Mutations across an antibody interface with a VRR-NUC domain protein

The target is a VRR-NUC domain-containing protein from Cytophagales, with this sequence: MTHTMQPTESRLQGLCFQWHWNTFPHYRGLLHRNNNTAQNAIKGALNRSMGIVKGVADLEYFFASTGHFIELKSQEGIQTCPAIGGSEEQKLFQARIEEQGGYYHIIRSYDEFKQLITAIPTGHHR

The binder is an antibody Fv, numbered sequentially along each chain, and its starting sequence is: VH: EVQLVESGGGLVQPGGSLRLSCAASGFSLKYYYMHWVRQSPGKGLEWVARIRPHNGNIRYADSVKGRFTISADTSKNTAYLQMNSLRAEDTAIYYCSRDDLSLRHFPLYWGQGTLVTVSS VL: DIQMTQSPILLSASVGDRVTITCRASQDISNRLAWYQQRTNGSPRLLIYSASNLQSGVPSRFSGSRSGTDFTLTISSLQPEDEADYYCQQLGKAPGTFGAGTKVEIK

Predicted structure:
């Protein structure tokens, strides 16, 4: 069995967020984390009553008048707390975002995140 | 330079099948919404299907659902439209097109089109 | 399906004229409407996206506007190369439907 240096989903999220923060100081705050984990059914129900949505992506990025929703997945895939909502809720969330013209991204590596963010146009000048 | 080149059109009898290809160059099609849009003299422009290979998002127009299948091969940078059970009303020029990651899926780049004629 | 009612079907105008083409959506689509130009034997070309945003490389004589479910493409001073068919497309709900088109002819 090879020991891979593949990051956990939490570590991947930290790398991606820090890269964006350091690379684009003018765009700080446009990329942010969603609180989408729950520790038990009762805490999950309270969170939903306060506006935590099932299946929401890990990161949101609003840029150039467009919403980007970023789901992070790593090869290890192990989490200490499950995400709020299962894969079916994630598919429903993806469908809702895309119906409104938003972009739903599934990111499996730090390099993929960097490629995607830099491919987003910086907007249109008059 | 972004380029899209459609191929695979031709003459086919009703009930037959054709597979259209959209070869992309100048970009990786994996991350973009790729569309098929058709144009006929009687109905003008009609959206047919879309795919985003990156996240597996696929949609079809009702008029083709169950008969047409959109797919992509990212290793060949090519999108496909498999057309089965073809009908006379499927006769059209078929365009593939690509959005831009900021245009809310609107087609930005268009190929030159490939003609499909369904006639007995 | 969302119906897109485009008018006029045919518009004949002189070089230098201001021309206006309209599309009406059968229900609210927010600003999710695009305008395309198609010259004879050409592919569609995006002019305007999100109702009013001019696509890069498109001449500034083209503009788009929205009032509720009514959308307008304006050419402020018609040029010979603007002779073409023009289409709107909504992407407020799948399927993304097109208007029937407007043929613009130069007198």
């Amino acid at each position: 069995m090879t020991h891979t240096m593949q990051p956990t989903e939490s570590r991947l999220q930290g790398l991606c967020f820090q890269w964006h923060w350091n690379t684009f100081p003018h765009y700080r705050g446009l990329l942010h984390r969603n609180n989408n984990t729950a520790q038990n059914a009762i805490k999950g129900a309270l969170n939903r009553s306060m506006g935590i949505v099932k299946g929401v992506a890990d990161l949101e990025y609003f840029f150039a008048s467009t919403g980007h929703f970023i789901e992070l997945k790593s090869q290890e895939g192990i989490q200490t707390c499950p995400a709020i909502g299962g894969s079916e809720e994630q598919k429903l969330f993806q469908a809702r975002i895309e119906e409104q013209g938003g972009y739903y991204h599934i990111i499996r590596s730090y390099d993929e995140f960097k490629q995607l963010i830099t491919a987003i146009p910086t907007g249109h000048h008059r | 330079e972004v380029q899209l080149v459609e191929s695979g059109g031709g003459l086919v009898q009703p009930g037959g099948s054709l597979r259209l290809s959209c070869a992309a160059s100048g970009f990786s099609l994996k991350y973009y919404y790729m569309h098929w849009v058709r144009q006929s003299p009687g109905k003008g422009l009609e959206w047919v299907a879309r795919i985003r290979p990156h996240n597996g998002n696929i949609r079809y127009a009702d008029s083709v659902k169950g008969r047409f299948t959109i797919s992509a091969d990212t290793s060949k940078n090519t999108a496909y439209l498999q057309m089965n059970s073809l009908r006379a009303e499927d006769t059209a020029i078929y365009y593939c097109s690509r959005d831009d990651l900021s245009l809310r899926h609107f087609p930005l780049y268009w190929g030159q089109g490939t003609l499909v004629t369904v006639s007995s | 399906d969302i119906q897109m009612t485009q008018s006029p079907i045919l518009l004949s105008a002189s070089v230098g004229d201001r021309v206006t083409i309209t599309c009406r959506a059968s229900q609210d689509i927010s600003n999710r409407l695009a305008w395309y130009q198609q010259r004879t034997n050409g592919s569609p070309r995006l002019l305007i996206y999100s109702a009013s945003n001019l696509q890069s490389g498109v001449p500034s004589r083209f503009s788009g506007s929205r009032s509720g479910t009514d959308f307008t493409l304006t050419i402020s001073s018609l040029q010979p190369e603007d002779e073409a068919d023009y289409y709107c497309q909504q992407l407020g709900k799948a399927p993304g439907t097109f208007g029937a088109g407007t043929k613009v002819e130069i007198k």

All structures and binding outcomes below are computed estimates, not measurements, and would need experiments to confirm them.

Trial 1 combines heavy D99->G with light R32->M. D99, in CDR-H3, hydrogen-bonds to the target's Y103. R32, in CDR-L1, lies against target Q100 and hydrogen-bonds to the backbone of E99 and Q100. The pair comes out behind in the prediction, so the starting design remains the incumbent. Neither new residue is placed reliably, but glycine has no side chain and methionine cannot replace arginine's hydrogen bonds, which may explain the loss.

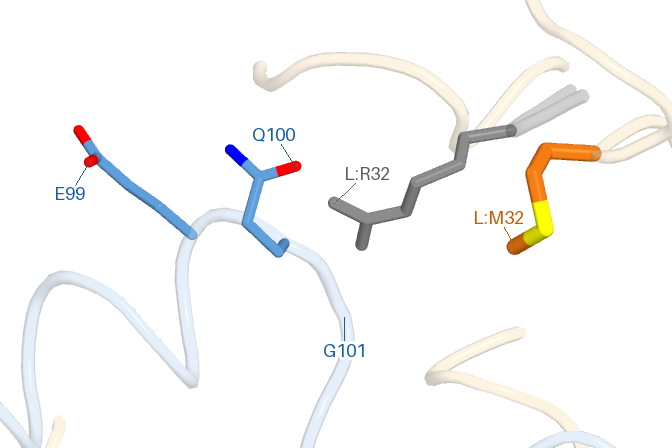
Light R32->M beside target residues E99, Q100 and G101, with the old side chain gray, the new one orange and the target blue. Only one of the repeated predictions is pictured each time, with dashes for its possible hydrogen bonds; the discussion ignores those that don't recur across predictions.

Trial 2 joins heavy L101->F to light R32->F. L101, in CDR-H3, fills a nonpolar patch formed by target Y103, A119 and I120, while R32 makes the contacts described above. This double mutation comes out far behind in the prediction and is dropped. Again the new side chains have no dependable placement. Phenylalanine may be too bulky for the patch at 101, and at light 32 it lacks arginine's polar group, but the trial cannot divide the blame.

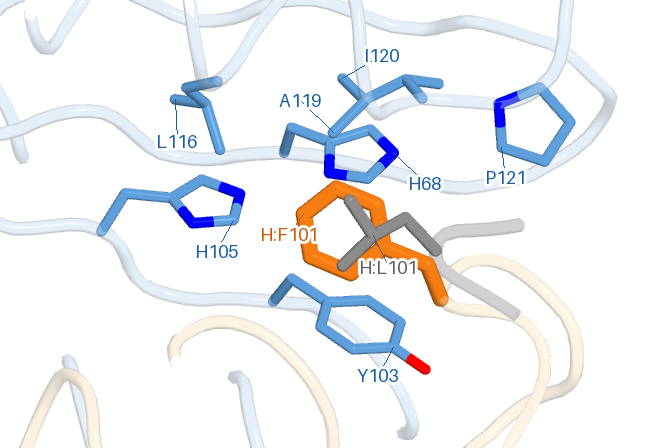
Heavy L101->F among target residues H68, Y103, H105, L116, A119, I120 and P121.

Trial 3 is a single mutation, heavy N57->S. N57, in CDR-H2, rests against target E98 and hydrogen-bonds to it. The change comes out ahead in the prediction, and S57 is carried forward. Serine keeps the hydrogen bond with less bulk. Elsewhere, heavy R59 gains a salt bridge with target E99 while heavy K30 loses one with E112. A smaller polar group probably suits this spot, though the shifted salt bridges may also matter.

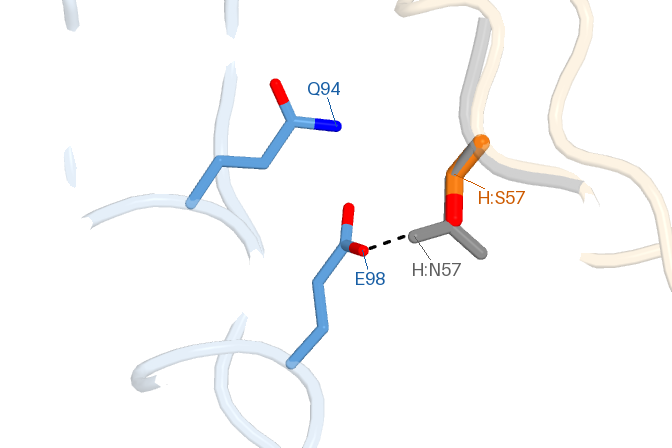
Heavy N57->S beside target residues Q94 and E98.

Trial 4 pairs heavy Y33->F with light K93->G. Y33, in CDR-H1, sits against target E98 and Y103 and hydrogen-bonds to E98. K93, in CDR-L3, only grazes target E99. The pair comes out ahead in the prediction, and both mutations enter the incumbent. F33 keeps its place against E98 and Y103 without the hydrogen bond, G93 has no lasting contact, and heavy Y31 now reaches target Q115. The aromatic contact at 33 seems to matter more than the hydroxyl, although the two changes are not separated.

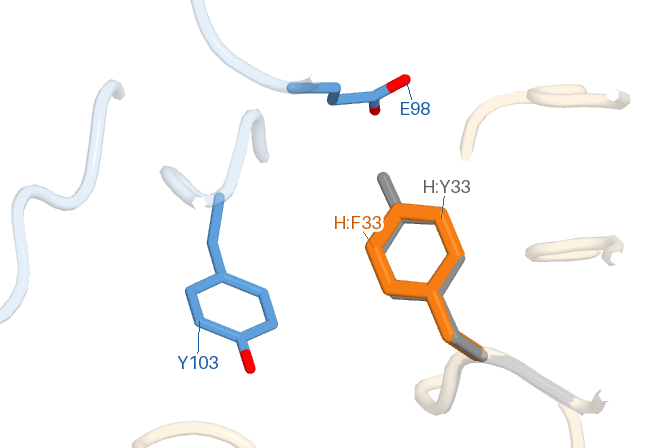
Heavy Y33->F beside target residues E98 and Y103.

Trial 5 brings together heavy K30->Y, heavy D100->F and light Y49->L. K30, in CDR-H1, is at the edge of target E112. D100, in CDR-H3, meets P121 and makes a backbone hydrogen bond to Y103. Y49, in the light framework, has no steady contact with the target. The triple comes out behind in the prediction and is set aside. F100 has only a faint contact with P121 and loses the bond to Y103; neighboring heavy L103 and R104 also lose backbone bonds to Y103. The bulky ring may disturb the loop, though the other changes could contribute.

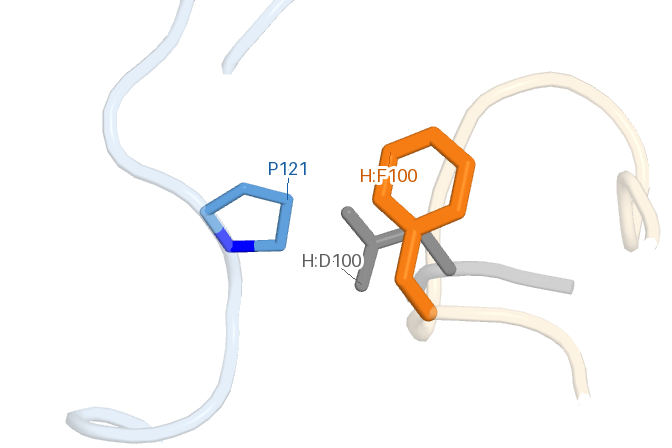
Heavy D100->F beside target residue P121.

Trial 6 carries heavy Y31->F, heavy H54->N and light G92->Y. Y31, in CDR-H1, lies on target Q115 and L116 and hydrogen-bonds to Q115. H54, in CDR-H2, covers H105 and I106 and hydrogen-bonds to the backbone of I106. G92, in CDR-L3, has no steady contact. The set comes out ahead in the prediction, and all three mutations join the incumbent. F31 trades its hydrogen bond for added contact with E112, N54 reproduces the histidine's contacts, and Y92 still touches nothing steadily. A less polar ring at 31 may help beside L116, but no single change can be credited.

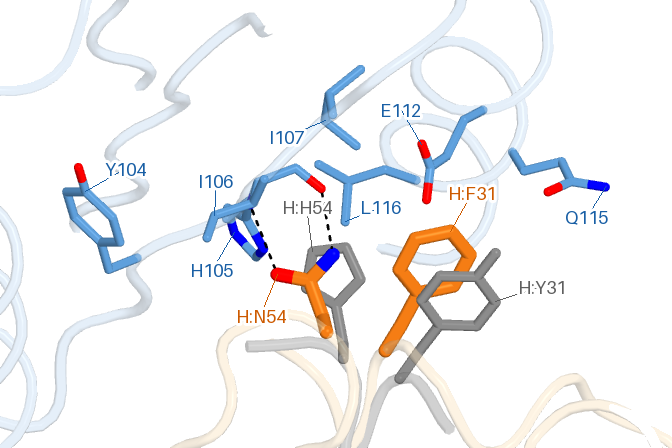
Heavy Y31->F and H54->N among target residues Y104, H105, I106, I107, E112, Q115 and L116.

Trial 7 tests heavy S57->R with heavy L101->V. S57 hydrogen-bonds to target E98; L101 covers Y103, A119 and I120 and makes a backbone hydrogen bond to H68. Together they come out far behind in the prediction, and the incumbent stands. R57 does form a salt bridge with E98 and spreads over Q94 and A95, but V101 loses A119 and the bond to H68. The shorter side chain probably fills the nonpolar patch less well, and the new salt bridge does not make up for the combined losses.

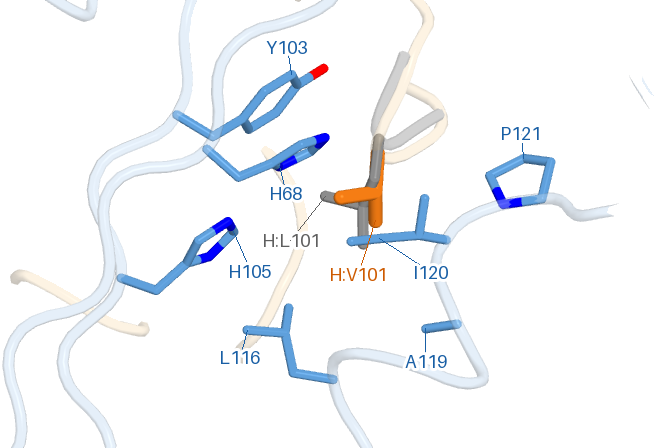
Heavy L101->V among target residues H68, Y103, H105, L116, A119, I120 and P121.

Trial 8 has three heavy-chain mutations: F33->L, D99->E and D100->T. F33 lies against target E98 and Y103, D99 hydrogen-bonds to Y103, and D100 touches P121 and makes its backbone bond to Y103. The trio comes out behind in the prediction, leaving the incumbent in place. E99 keeps the bond to Y103 and T100 keeps the backbone one, but L33 loses its steady contacts and T100 leaves P121. The missing aromatic ring is a likely factor, not an isolated one here.

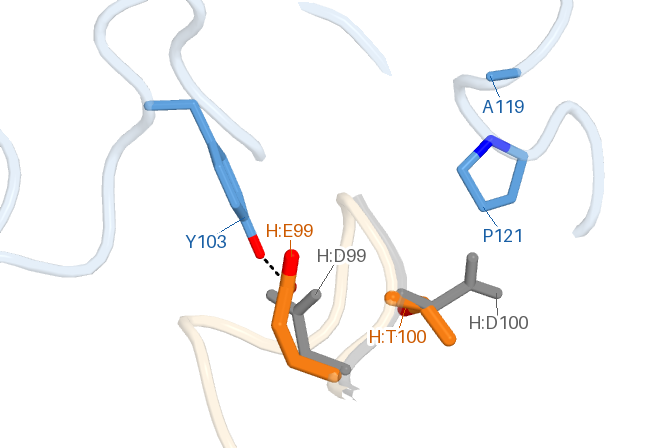
Heavy D99->E and D100->T beside target residues Y103, A119 and P121.

Trial 9 puts heavy S102->D together with light Y92->F. S102, in CDR-H3, leans on target P121, and Y92 has no steady contact. The result is level with the incumbent in the prediction, so neither mutation is adopted. D102 still meets P121, and F92 gains only a passing contact with E99. Little changes at the interface, which fits the even outcome.

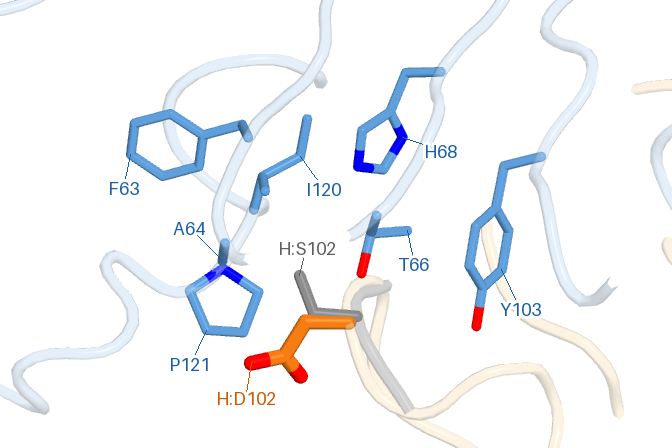
Heavy S102->D among target residues F63, A64, T66, H68, Y103, I120 and P121.

Trial 10 isolates heavy N55->T. N55, in CDR-H2, rests on target Q94 and I106 and hydrogen-bonds to both E98 and the backbone of Y104. The mutation comes out behind in the prediction, and N55 stays. T55 still touches Q94 and I106, and now Y104, but both hydrogen bonds are gone. Threonine has no amide group, so it probably cannot replace asparagine's polar contacts.

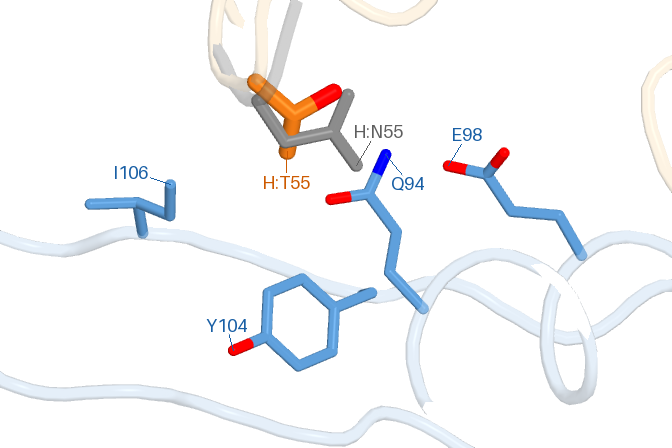
Heavy N55->T beside target residues Q94, E98, Y104 and I106.

Trial 11 changes two neighbors in CDR-H3, heavy R104->V and H105->N. R104 touches target G101 and makes a backbone hydrogen bond to Y103. H105 covers E98, G101 and Y103, bonds to the backbone of G102 and makes its own backbone bond to Y103. The pair comes out behind in the prediction and is not kept. V104 holds on to G101 only, and N105 is left with one hydrogen bond, to the backbone of E98. Asparagine's smaller side chain may cover too little here, though the share of each change is unknown.

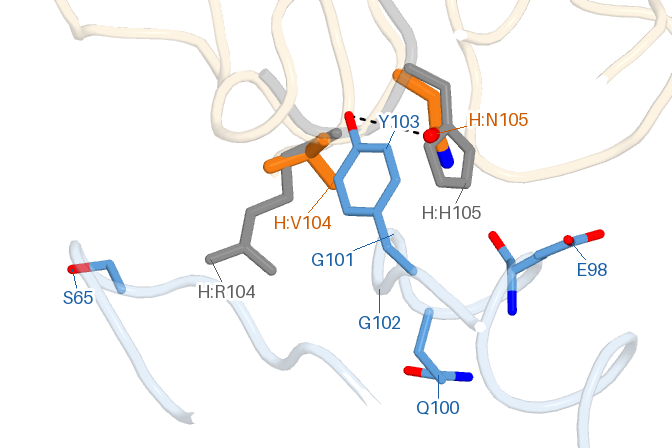
Heavy R104->V and H105->N among target residues S65, E98, Q100, G101, G102 and Y103.

Trial 12 makes heavy F33->L alone, at the position whose ring sits on target E98 and Y103. It comes out behind in the prediction, so F33 is retained. L33 has no steady contact with the target, and heavy D100 loses its backbone bond to Y103. Leucine is nonpolar but not aromatic, which suggests that the flat ring matters here.

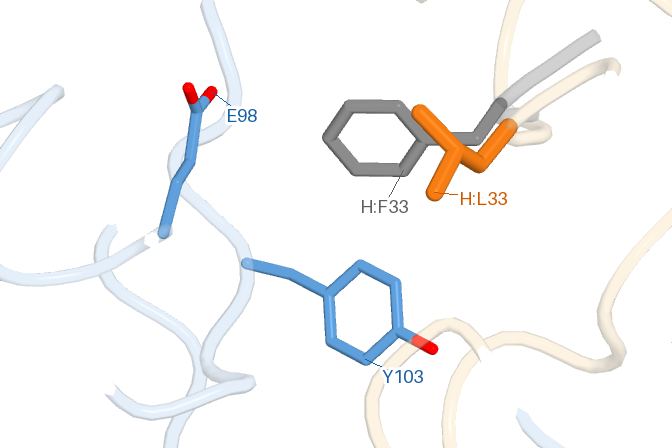
Heavy F33->L beside target residues E98 and Y103.

Trial 13 keeps an aromatic group at the same place with heavy F33->W, again replacing the ring against target E98 and Y103. This too comes out behind in the prediction, and the incumbent does not change. W33 keeps both contacts, while heavy S57 gains a hydrogen bond to Q94. The contacts therefore do not explain the result; tryptophan's greater size is a possible cause.

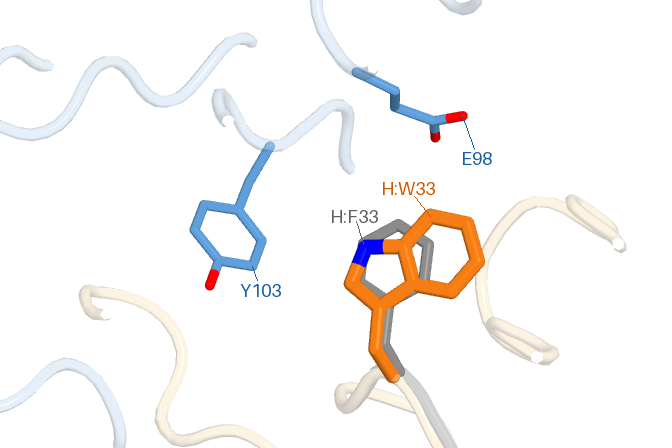
Heavy F33->W beside target residues E98 and Y103.

Trial 14 combines heavy Y32->K, heavy R52->I and light Y92->G. Y32, in CDR-H1, has slight contact with target A119. R52, in CDR-H2, lies on H105 and hydrogen-bonds to it and to the backbone of Y104. Y92 has no steady contact. The set comes out far behind in the prediction and is rejected. K32 still only brushes A119, G92 touches nothing steadily, and I52 shifts to E98 without a hydrogen bond. Losing arginine's polar contacts is a plausible cause, even though heavy R50 gains a salt bridge with E98.

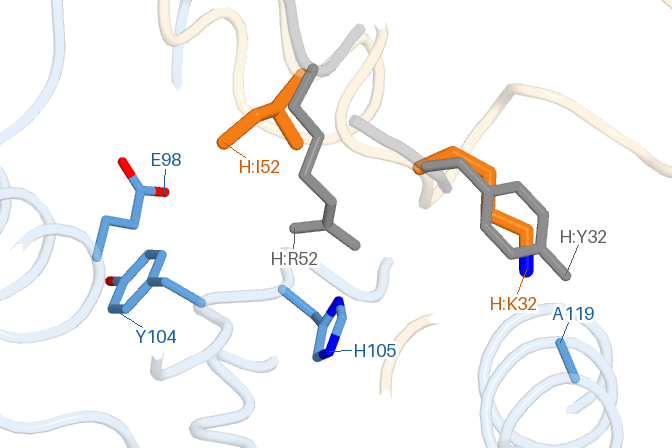
Heavy Y32->K and R52->I beside target residues E98, Y104, H105 and A119.

Trial 15 alters heavy F31->V, N54->M and N55->T. F31 covers target E112, Q115 and L116; N54 lies on H105 and I106 and bonds to the backbone of I106; N55 has the contacts given in trial 10. The combination comes out far behind in the prediction, and the incumbent holds. V31 retains only a trace of contact with L116, M54 loses its hydrogen bond, and T55 bonds to Q94 instead of E98 and Y104. Lost ring surface and lost polar groups may add up, with N55->T already unfavorable alone.

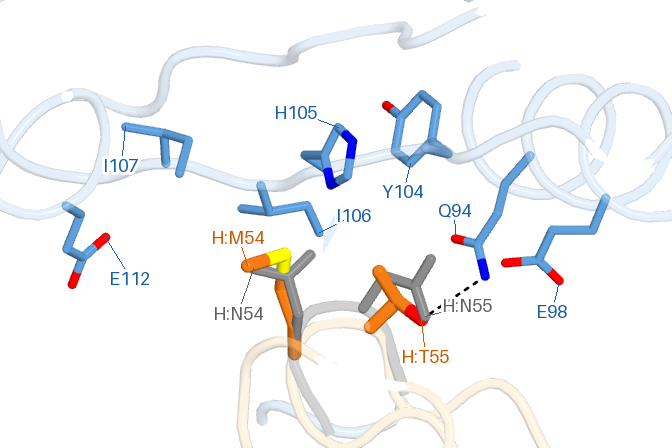
Heavy N54->M and N55->T among target residues Q94, E98, Y104, H105, I106, I107 and E112.

Trial 16 introduces heavy F33->Y, N54->H and S102->E. F33 sits on target E98 and Y103, N54 on H105 and I106 with its bond to the I106 backbone, and S102 on P121. The triple comes out far behind in the prediction and is not carried forward. Y33 regains a hydrogen bond to E98, H54 matches asparagine's contacts, and E102 adds I120 and backbone bonds to T66 and Y103, but D100 loses its contacts with Y103 and P121. Glutamate's extra length may disturb the loop, since the shorter aspartate came out level; the contacts do not settle it.

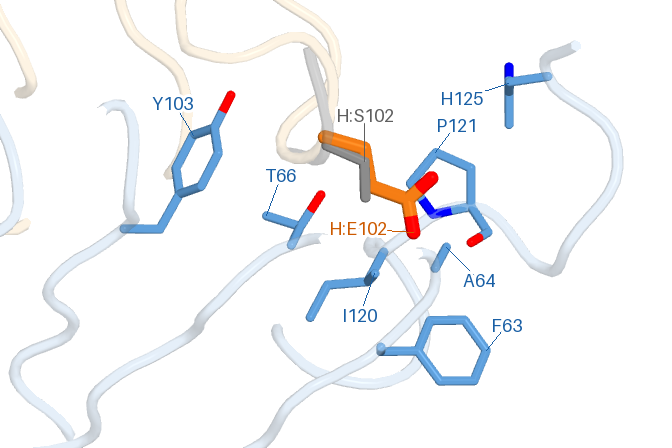
Heavy S102->E among target residues F63, A64, T66, Y103, I120, P121 and H125.

The overall best is the design from trial 6, with heavy Y31->F, Y33->F, H54->N and N57->S and light G92->Y and K93->G. It comes out far ahead of the starting design in the prediction, though its modelled interface is only moderately certain. Its sequence is: VH: EVQLVESGGGLVQPGGSLRLSCAASGFSLKFYFMHWVRQSPGKGLEWVARIRPNNGSIRYADSVKGRFTISADTSKNTAYLQMNSLRAEDTAIYYCSRDDLSLRHFPLYWGQGTLVTVSS VL: DIQMTQSPILLSASVGDRVTITCRASQDISNRLAWYQQRTNGSPRLLIYSASNLQSGVPSRFSGSRSGTDFTLTISSLQPEDEADYYCQQLYGAPGTFGAGTKVEIK

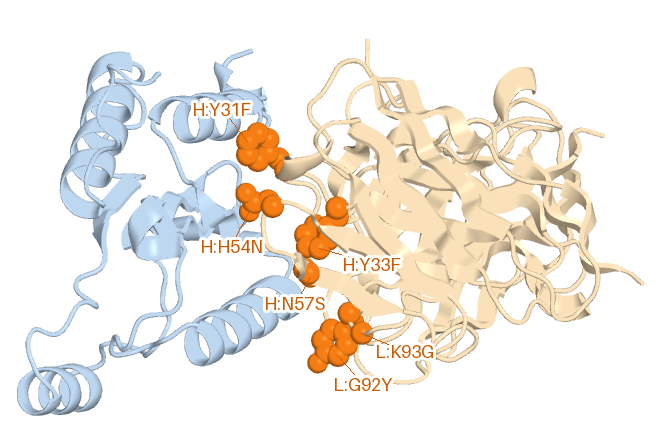
The whole final complex, with the target pale blue, the binder pale orange and the side chains that differ from the start as orange spheres.

For this target, the predictions favor a heavy-chain interface built around E98, Y103 and the strand at 104 to 106. The clearest lessons come from single mutations: a small hydroxyl side chain at heavy 57 rather than asparagine, asparagine at 55 rather than threonine, and phenylalanine at 33 rather than leucine or tryptophan. Phenylalanine at 31 and asparagine at 54 belong to a favored set, but their separate effects are unknown. Leucine at 101, against the nonpolar patch of Y103, A119 and I120, is best left alone, since both larger and smaller replacements appear only in sets that fall far behind. The hydrogen-bonding side chains of heavy R52, D99 and H105 and light R32 also look worth keeping, with the same doubt, because they were changed only alongside other residues. At 102, aspartate seems tolerable in place of serine, while glutamate is suspect. What to avoid is bulk in the CDR-H3 loop and any trade of a well-placed polar group for a nonpolar one; an added salt bridge or hydrogen bond is no guarantee of a better prediction.